The starting design is a nanobody of 126 residues, and it rests on an acidic face of its target, the 19 kDa protein of the signal recognition particle from a Candidatus Bathyarchaeota archaeon. Everything said here about structures and about which design binds better comes from computed predictions; nothing has been measured. Residues are numbered sequentially along each chain, not by an antibody scheme.

Target sequence: MDKGLAQVRRRDKIIIWPVYVDSSKTRREGRRIPLRIGVNSPRLSELIEAAERLGLEPEPNPEAAHPRTWWNKTGYILVKGKEAKSKILIGLASKIREIRLSREAPLKKKMDKGR

Starting nanobody sequence: DVQLVESGGGLVQAGGSLRVSCAASGRTSSINRMGWFRQAPGKEREFVAAISWRTGATYYADSVKGRFTISRDSAKNTVYLQMNSLKPEDTAVYYCAASEDPTRPFPRRAPYYNYWGQGTQVTVSS

Co-folded model of the target and the binder:
Amino acid sequence: MDKGLAQVRRRDKIIIWPVYVDSSKTRREGRRIPLRIGVNSPRLSELIEAAERLGLEPEPNPEAAHPRTWWNKTGYILVKGKEAKSKILIGLASKIREIRLSREAPLKKKMDKGR
Amino acid sequence: DVQLVESGGGLVQAGGSLRVSCAASGRTSSINRMGWFRQAPGKEREFVAAISWRTGATYYADSVKGRFTISRDSAKNTVYLQMNSLKPEDTAVYYCAASEDPTRPFPRRAPYYNYWGQGTQVTVSS
């Protein structure tokens, strides 16, 4: 007997936890990319925005906790898994850096945009 | 406080097309996501489509994917829903919604939208 249609739909998606790209964590703690490529303490909101800009159609689950760190509800996102997972993670980390750099732009220009 | 005003609803024959609009006003800089929900008589309000305000990423209910297109005009603070290949089961009041929280779950959940419009009726005749 089949397990159900919801499981078939999820075969096209992979789970991305923030810790996977977190340069403040060891590989034992869950980091899955090289330290120099990671980003320090990435937030779920940054991961979502990065995934959207990369066209990965993220589906966030903000209340979830990784089983290894059940006390820390970081959330995760589900993304399209058409590329190798490591390539997706590296792209996410790079995009988060871009987002962080754009936030360091002068505050004066941001205020001129209709605050 | 954000105000949302829908327009463009009406009567259309099955197979036809219709475009509805939602204009946002007030404190619009706080908006992170806008979307459309619909409610047919006697049914629960259901998700139709959403768009991320900052990135333009789009989300659709399976029942409308490929037929409906959500888009935005950030200069006018307006979101659009282009509805093609309309079916009688698309008949409903269509509500515009907006959310300020990018991390709250799937854009498909009505309780996670902070602001709502009054709705616009879309009727698809057979």
């Amino acid at each position: 007997m089949d397990k159900g249609l919801a499981q078939v739909r999820r075969r096209d998606k992979i789970i991305i936890w923030p810790v996977y790209v977190d340069s403040s964590k060891t590989r034992r703690e869950g980091r899955r990319i090289p330290l120099r490529i990671g980003v320090n303490s990435p937030r779920l909101s940054e991961l979502i925005e990065a995934a959207e800009r990369l066209g990965l159609e993220p589906e966030p689950n903000p209340e979830a906790a990784h089983p290894r760190t059940w006390w820390n509800k970081t959330g995760y996102i589900l993304v399209k898994g058409k590329e190798a997972k490591s390539k997706i993670l590296i792209g996410l980390a790079s995009k988060i850096r871009e987002i962080r750099l754009s936030r360091e732009a002068p505050l004066k220009k941001k205020m001129d945009k209709g605050r | 406080d954000v105000q949302l005003v829908e327009s463009g609803g009406g009567l259309v024959q099955a197979g036809g097309s219709l475009r509805v609009s939602c204009a946002a006003s007030g404190r619009t800089s706080s908006i992170n996501r806008m979307g459309w929900f619909r409610q047919a008589p006697g049914k629960e309000r259901e998700f139709v489509a959403a768009i991320s305000w900052r990135t333009g990423a789009t989300y659709y209910a399976d029942s409308v994917k490929g037929r409906f297109t959500i888009s935005r005009d950030s200069a006018k603070n307006t979101v659009y829903l282009q509805m093609n290949s309309l079916k009688p089961e698309d008949t409903a009041v269509y509500y515009c919604a907006a959310s300020e929280d990018p991390t709250r779950p799937f854009p498909r959940r009505a309780p996670y939208y902070n602001y709502w419009g009054q709705g616009t009726q879309v009727t698809v005749s057979s």

In the predicted complex, the nanobody meets two neighboring parts of the target: a helix carrying Leu44, Ser45, Ile48, Glu49, Glu52 and Arg53, and a stretch from Glu57 to Glu63 that is rich in proline and glutamate. CDR2 does most of the work on the helix. The binder's Ser52 and Tyr59 each hydrogen-bond to the target's Glu52, Arg54 forms a salt bridge with Glu49, Thr55 packs against Glu49, Glu52 and Arg53 while also hydrogen-bonding to Glu52, and Ala57 packs on Glu52. From CDR1, Arg33 adds a salt bridge to Glu52. CDR3 covers the rest: Thr103 lies on Ser45, Arg104 pairs with Glu63, Pro105 sits on Pro62, and Phe106 rests on Glu59 and Pro60.

The first candidate carries a single CDR2 mutation, tyrosine 59 to arginine. It ranks far worse than the starting design, which remains the best design so far. The original tyrosine hydrogen-bonds to the target's Glu52. For the arginine variant the prediction settles on no trustworthy pose, so its new contacts can't be read. An arginine beside a glutamate looks reasonable on charge alone, and the contacts don't explain the drop.

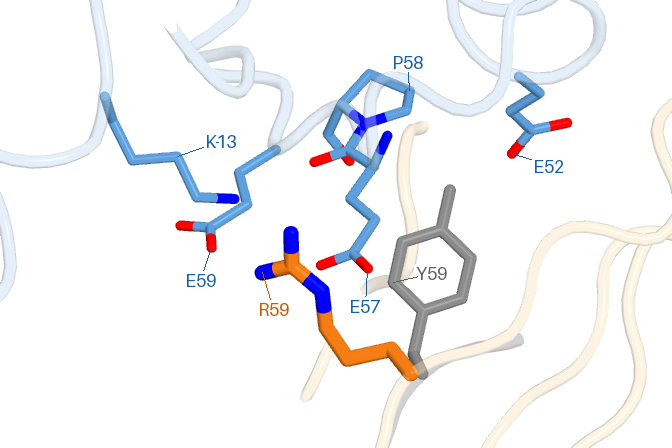
Tyrosine 59 to arginine, with the old side chain in gray, the new one in orange and target residues Glu52, Glu57 and Pro58 among those in blue; the variant is laid onto the earlier design's pose. Dashes in these pictures mark polar contacts in a single prediction; only those that persist from model to model count as bonds in the text.

The next candidate changes CDR3, arginine 108 to valine, and is inferior by the score to the best design so far, which stays in place. Arg108 has no steady contact with the target to begin with, and the variant's pose is too uncertain to show what valine does. The mutation swaps a charged side chain for a hydrophobic one, but nothing at the interface accounts for the result.

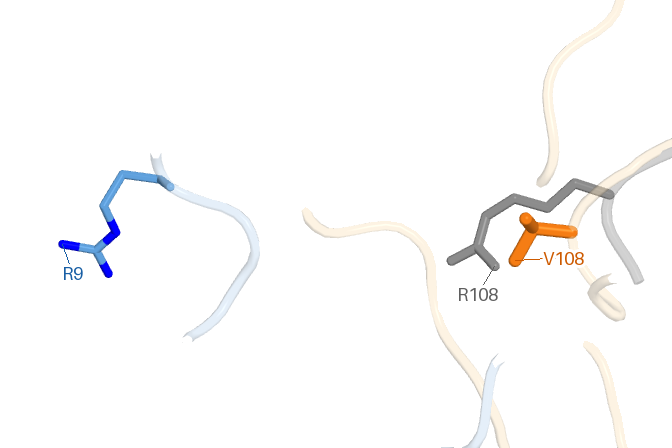
Arginine 108 to valine, with the target's Arg9 drawn nearby.

Also in CDR3, arginine 104 to tyrosine is tried on the same starting design. The candidate ranks worse, and the best design so far is unchanged. Arg104 forms a salt bridge with the target's Glu63. Tyrosine has no positive charge with which to replace that pairing, which may be part of the reason, though the model gives no dependable placement for the new side chain.

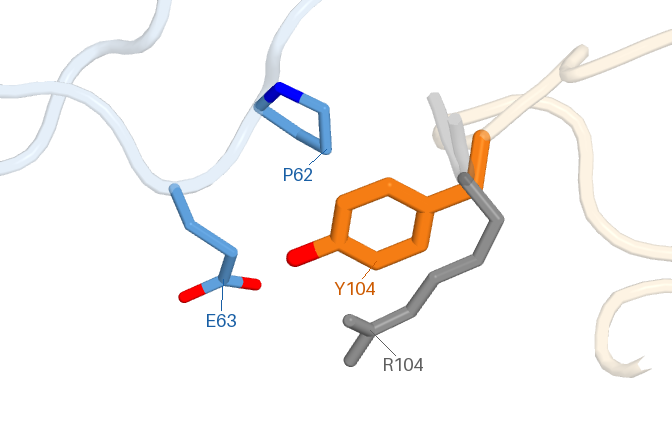
Arginine 104 to tyrosine, shown with the target's Pro62 and Glu63.

Three mutations come together in the following candidate: tyrosine 59 to arginine, arginine 104 to lysine and asparagine 114 to aspartate. The combination ranks worse than the best design so far and is not carried forward. Before the change, Tyr59 hydrogen-bonds to Glu52, Arg104 pairs with Glu63, and Asn114, in CDR3, has no steady contact with the target. Lysine keeps the positive charge at position 104, so a loss of charge there can't be the explanation. With no reliable pose for the variant, the blame can't be divided among the three.

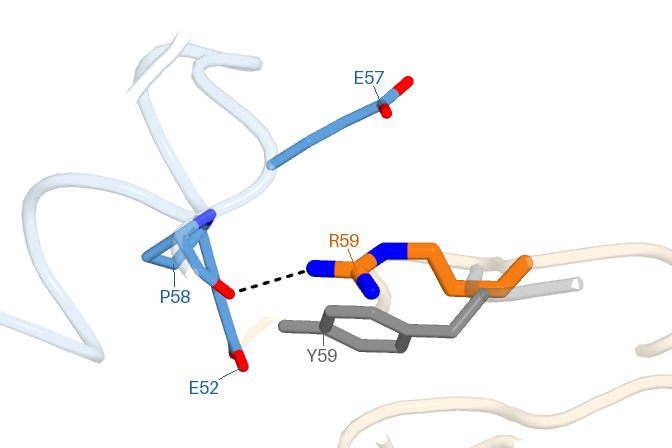
Tyrosine 59 to arginine from the triple mutant, near the target's Glu52, Glu57 and Pro58.

Another CDR3 set joins threonine 103 to methionine, arginine 104 to histidine and arginine 108 to glutamine. Against the best design so far this candidate is far inferior by the score, and the starting design still leads. Thr103 packs on the target's Ser45 and Arg104 bridges to Glu63, while Arg108 touches nothing steadily. Two arginines are lost at once, which may weaken the attraction to an acidic surface. Methionine is also larger than threonine, however, and since the predicted pose isn't firm, the three effects stay tangled.

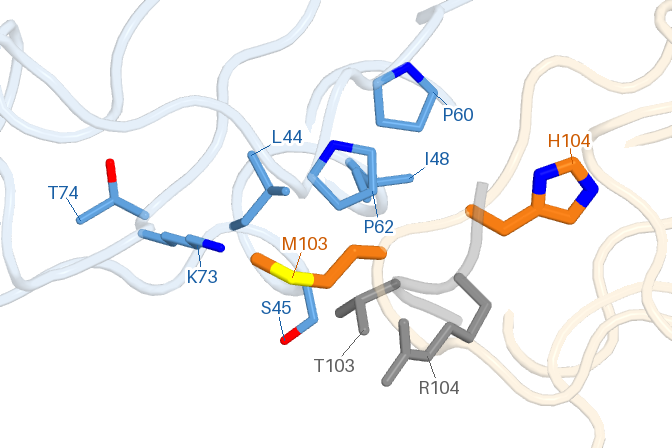
Threonine 103 to methionine and arginine 104 to histidine, with the target's Ser45, Ile48, Pro60 and Pro62 among the residues drawn.

Attention returns to CDR2 with threonine 55 to glutamate, a lone mutation. It ranks far worse, leaving the best design so far as it was. Thr55 sits in the middle of the helix contact, packing on Glu49, Glu52 and Arg53 and hydrogen-bonding to Glu52. No confident placement exists for the glutamate, but a negative charge put between two target glutamates would be expected to be repelled, and that is the likely reason.

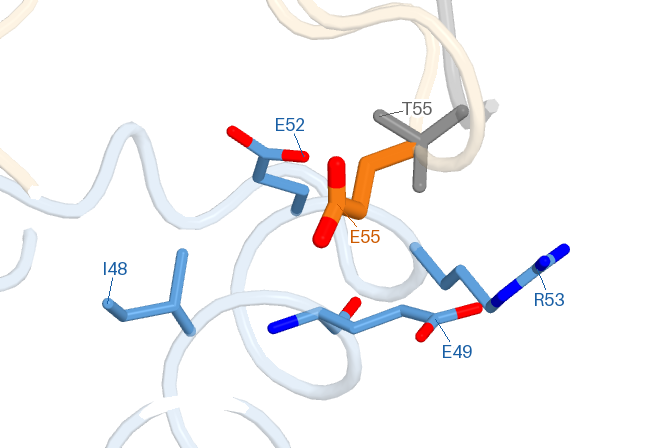
Threonine 55 to glutamate, laid onto the earlier design's pose, with the target's Ile48, Glu49, Glu52 and Arg53.

A further triple candidate combines asparagine 32 to serine in CDR1 with serine 99 to valine and arginine 104 to lysine in CDR3. It ranks better than the starting design and becomes the best design so far, so all three mutations are carried forward. Positions 32 and 99 have no steady target contact before or after. At position 104 the salt bridge with Glu63 disappears, and the lysine only grazes Pro60. Elsewhere, the binder's Arg54 now packs on Glu49. The gain can't be assigned to any one mutation, but it does show that the bridge to Glu63 is not essential to a better prediction.

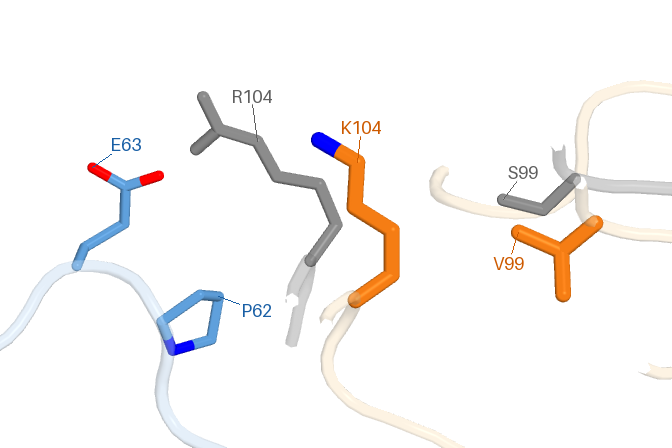
Arginine 104 to lysine and serine 99 to valine, with the target's Pro62 and Glu63.

On this new background, serine 52 to alanine, arginine 54 to threonine and proline 102 to methionine are made together. The candidate ranks far worse, and the best design so far holds. Ser52 hydrogen-bonds to Glu52. Arg54 both packs on and bridges to Glu49, although it also lies close to the target's Arg103, a like charge. Pro102, in CDR3, makes only light contact with Ser45, Ile48 and Pro60. Alanine can't make the side-chain hydrogen bond and threonine can't make the salt bridge, so a loss of polar partners for the helix glutamates is a plausible cause. The variant's pose is unsettled, and the share of each mutation remains unknown.

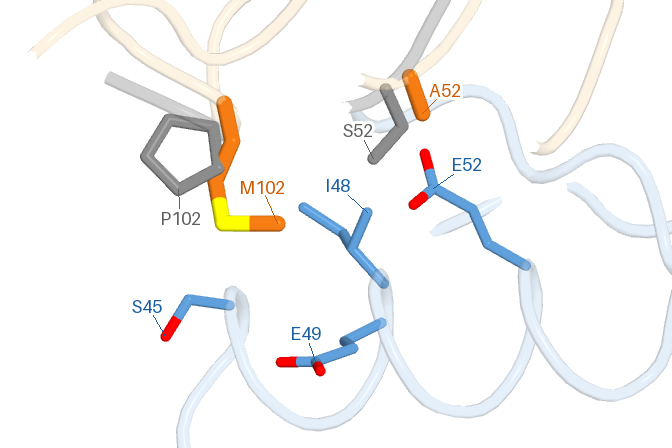
Proline 102 to methionine and serine 52 to alanine, near the target's Ser45, Ile48, Glu49 and Glu52.

Phenylalanine 106 to isoleucine, in CDR3, is the only mutation in the next candidate, which is inferior by the score to the best design so far and is set aside. Here the pose is readable. Phenylalanine lightly touches the target's Glu59 and Pro60, and isoleucine does the same. Around it, the binder's Tyr59 gains packing on Pro58 while Arg54 loses its packing on Glu49. The contacts at position 106 itself don't explain the result; the weaker hold of Arg54 may contribute.

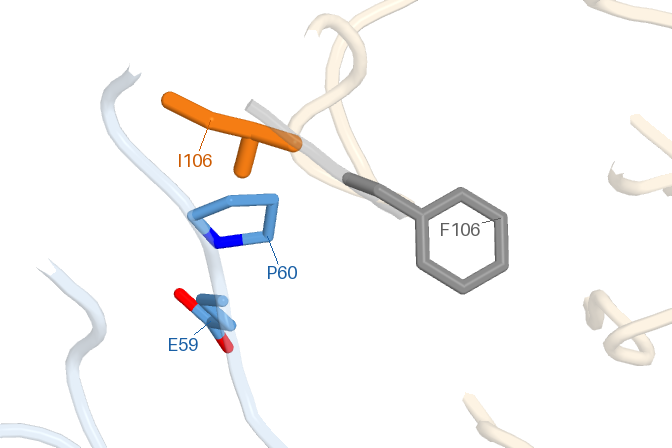
Phenylalanine 106 to isoleucine, with the old binder laid onto the new pose and the target's Glu59 and Pro60 drawn.

In CDR2, alanine 57 to asparagine is tested alone. This ranks far worse than the best design so far, which doesn't change. Ala57 is a small side chain packed on the target's Glu52. Asparagine is bulkier and polar, and there may simply be no room for it, although no trustworthy pose is available to confirm this.

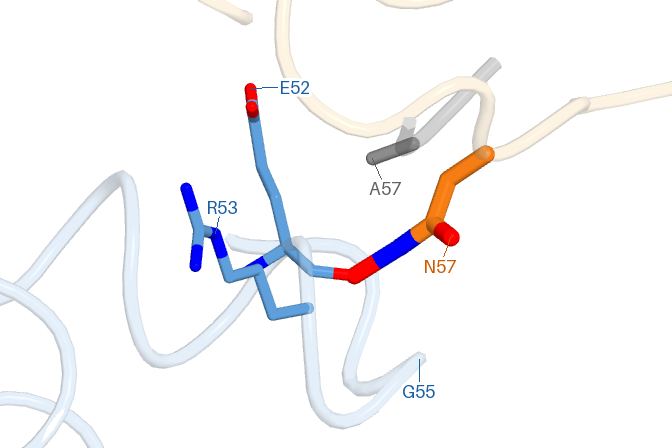
Alanine 57 to asparagine, with the target's Glu52, Arg53 and Gly55.

Tyrosine 59 to arginine now reappears, joined by proline 107 to isoleucine and asparagine 114 to aspartate in CDR3. The candidate ranks better and takes over as the best design so far, with all three mutations kept. Tyr59 had hydrogen-bonded to Glu52 and packed on Glu57. Arg59 gives up the bond to Glu52, still packs on Glu57, and its side chain hydrogen-bonds to the backbone of Pro58. Positions 107 and 114 make no steady target contact in either design. A positive side chain beside Glu57 is chemically sensible, but the same mutation ranked far worse by itself on the starting design, so its value seems to depend on the background or on its companions.

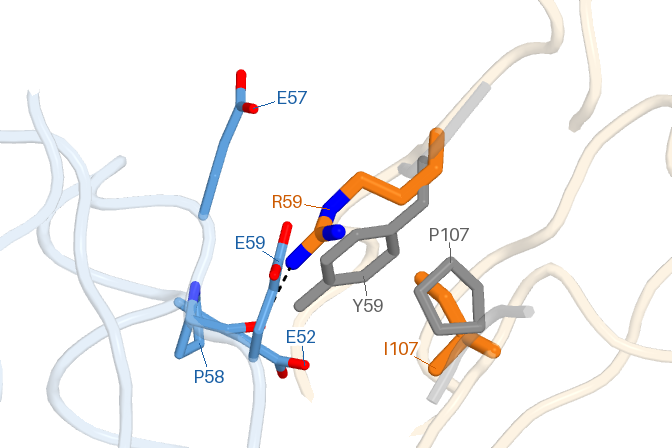
Tyrosine 59 to arginine and proline 107 to isoleucine, with the target's Glu52, Glu57, Pro58 and Glu59.

The following candidate alters arginine 54 to glutamine, arginine 59 to isoleucine and proline 102 to serine. It is far inferior by the score, and the best design so far stands. Arg54 bridges to Glu49, Arg59 packs on Glu57 and bonds to the backbone of Pro58, and Pro102 grazes Ser45 and Ile48. Two positive charges facing an acidic surface vanish together, which probably matters. The model offers no firm pose, and the separate contributions can't be told apart.

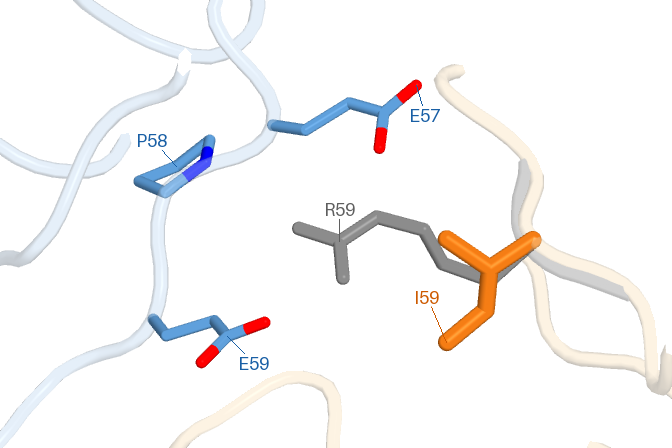
Arginine 59 to isoleucine from the triple mutant, laid onto the earlier design's pose near the target's Glu57, Pro58 and Glu59.

Serine 52 to histidine is a single CDR2 mutation, and it ranks far worse than the best design so far, which is retained. The small serine hydrogen-bonds to the target's Glu52. Histidine is also polar, so its much larger size is the likelier problem, but with no dependable pose this stays a guess.

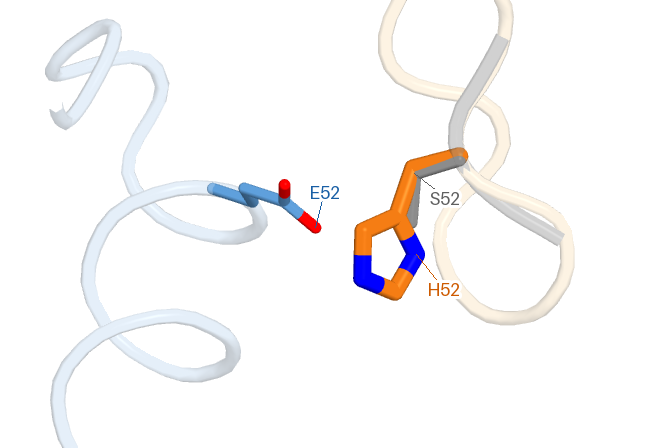
Serine 52 to histidine, laid onto the earlier design's pose, with the target's Glu52.

At position 106 in CDR3, phenylalanine to glycine gives a candidate that ranks better and becomes the best design so far. In the design it replaces, Phe106 no longer has a steady contact with the target, and neither does the glycine. The visible change is next to the helix contact, where the binder's Arg59 adds packing on Pro58 to what it already holds. Removing a large hydrophobic side chain that has no partner may cost little, though the contacts don't show why it should help.

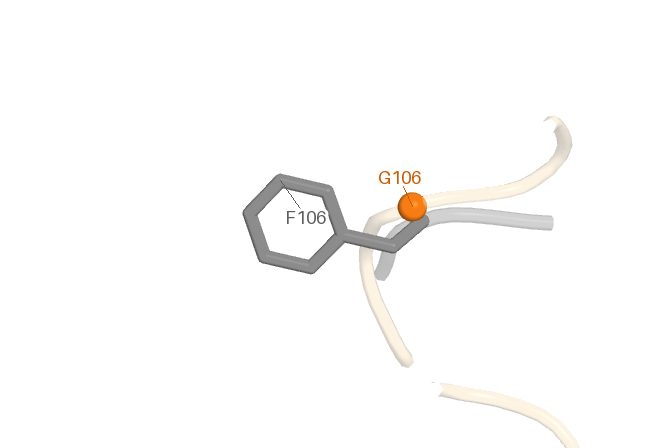
Phenylalanine 106 to glycine, with no target residue close enough to be drawn.

Arginine 59 to asparagine tests the CDR2 arginine on its own. The candidate ranks far worse, and the best design so far is kept. Arg59 packs on Glu57 and Pro58 and hydrogen-bonds to the backbone of Pro58; asparagine has no steady target contact. The binder's Arg33 gains a salt bridge with Glu52, while Arg54 loses its packing on Glu49. Asparagine is shorter and uncharged, which fits the loss of contact, and the new bridge evidently doesn't make up for it in the prediction.

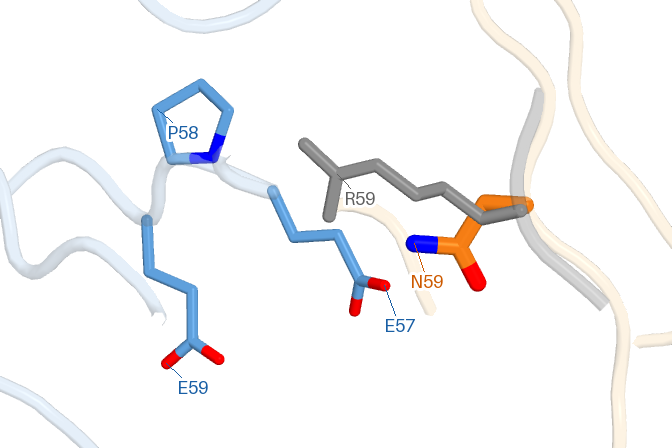
Arginine 59 to asparagine, with the target's Glu57, Pro58 and Glu59.

Arginine 59 to valine puts a hydrophobic side chain at the same place. This too is far inferior by the score, so the best design so far is not replaced. The contacts change just as they do with asparagine: position 59 loses its hold on Glu57 and Pro58, Arg33 gains its bridge to Glu52, and Arg54 stops packing on Glu49. Valine also lacks arginine's length and charge, the likely common cause.

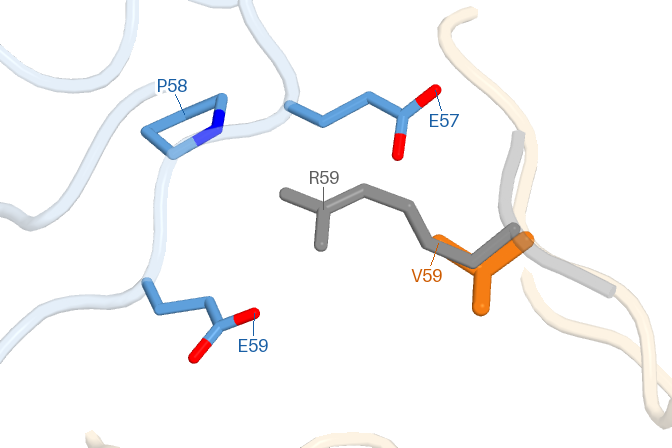
Arginine 59 to valine, with the target's Glu57, Pro58 and Glu59.

The overall best is therefore the design that took up phenylalanine 106 to glycine, and it ranks far better than the starting design. It differs from the start by seven mutations: asparagine 32 to serine, tyrosine 59 to arginine, serine 99 to valine, arginine 104 to lysine, phenylalanine 106 to glycine, proline 107 to isoleucine and asparagine 114 to aspartate.

Sequence of the best design: DVQLVESGGGLVQAGGSLRVSCAASGRTSSISRMGWFRQAPGKEREFVAAISWRTGATRYADSVKGRFTISRDSAKNTVYLQMNSLKPEDTAVYYCAAVEDPTKPGIRRAPYYDYWGQGTQVTVSS

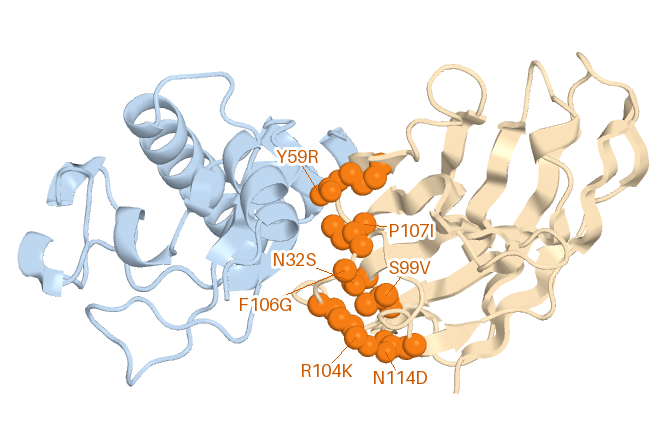
The whole complex of the best design, with the target in pale blue, the binder in pale orange and the side chains that differ from the start as orange spheres.

What this target wants, as far as the predictions go, is a CDR2 that answers its glutamates. They favor a small, polar serine at 52 for Glu52 and a threonine at 55; a glutamate at 55 is strongly disfavored. A small alanine suits position 57, where asparagine fares badly. Arginine at 54 pairs with Glu49, and both candidates that lose it rank far worse, though always alongside other mutations. Arginine at 59 is well supported in the best design, where asparagine and valine each fail alone, yet it did not help on the starting background.

CDR3 appears more tolerant in places. Thr103 packs on Leu44, Ser45 and Ile48, and Pro105 on Pro62; the first was changed only within a group and the second never, so keeping both is the cautious choice. Position 104 seems to favor a positive charge, with lysine acceptable in the best design, but only tyrosine was tested there alone. Position 106 needs no large side chain: glycine ranks better, while isoleucine ranked worse on an earlier background. The predictions advise against adding negative charge beside the helix glutamates, bulk at 52 or 57, and the loss of the arginines at 54 and 59.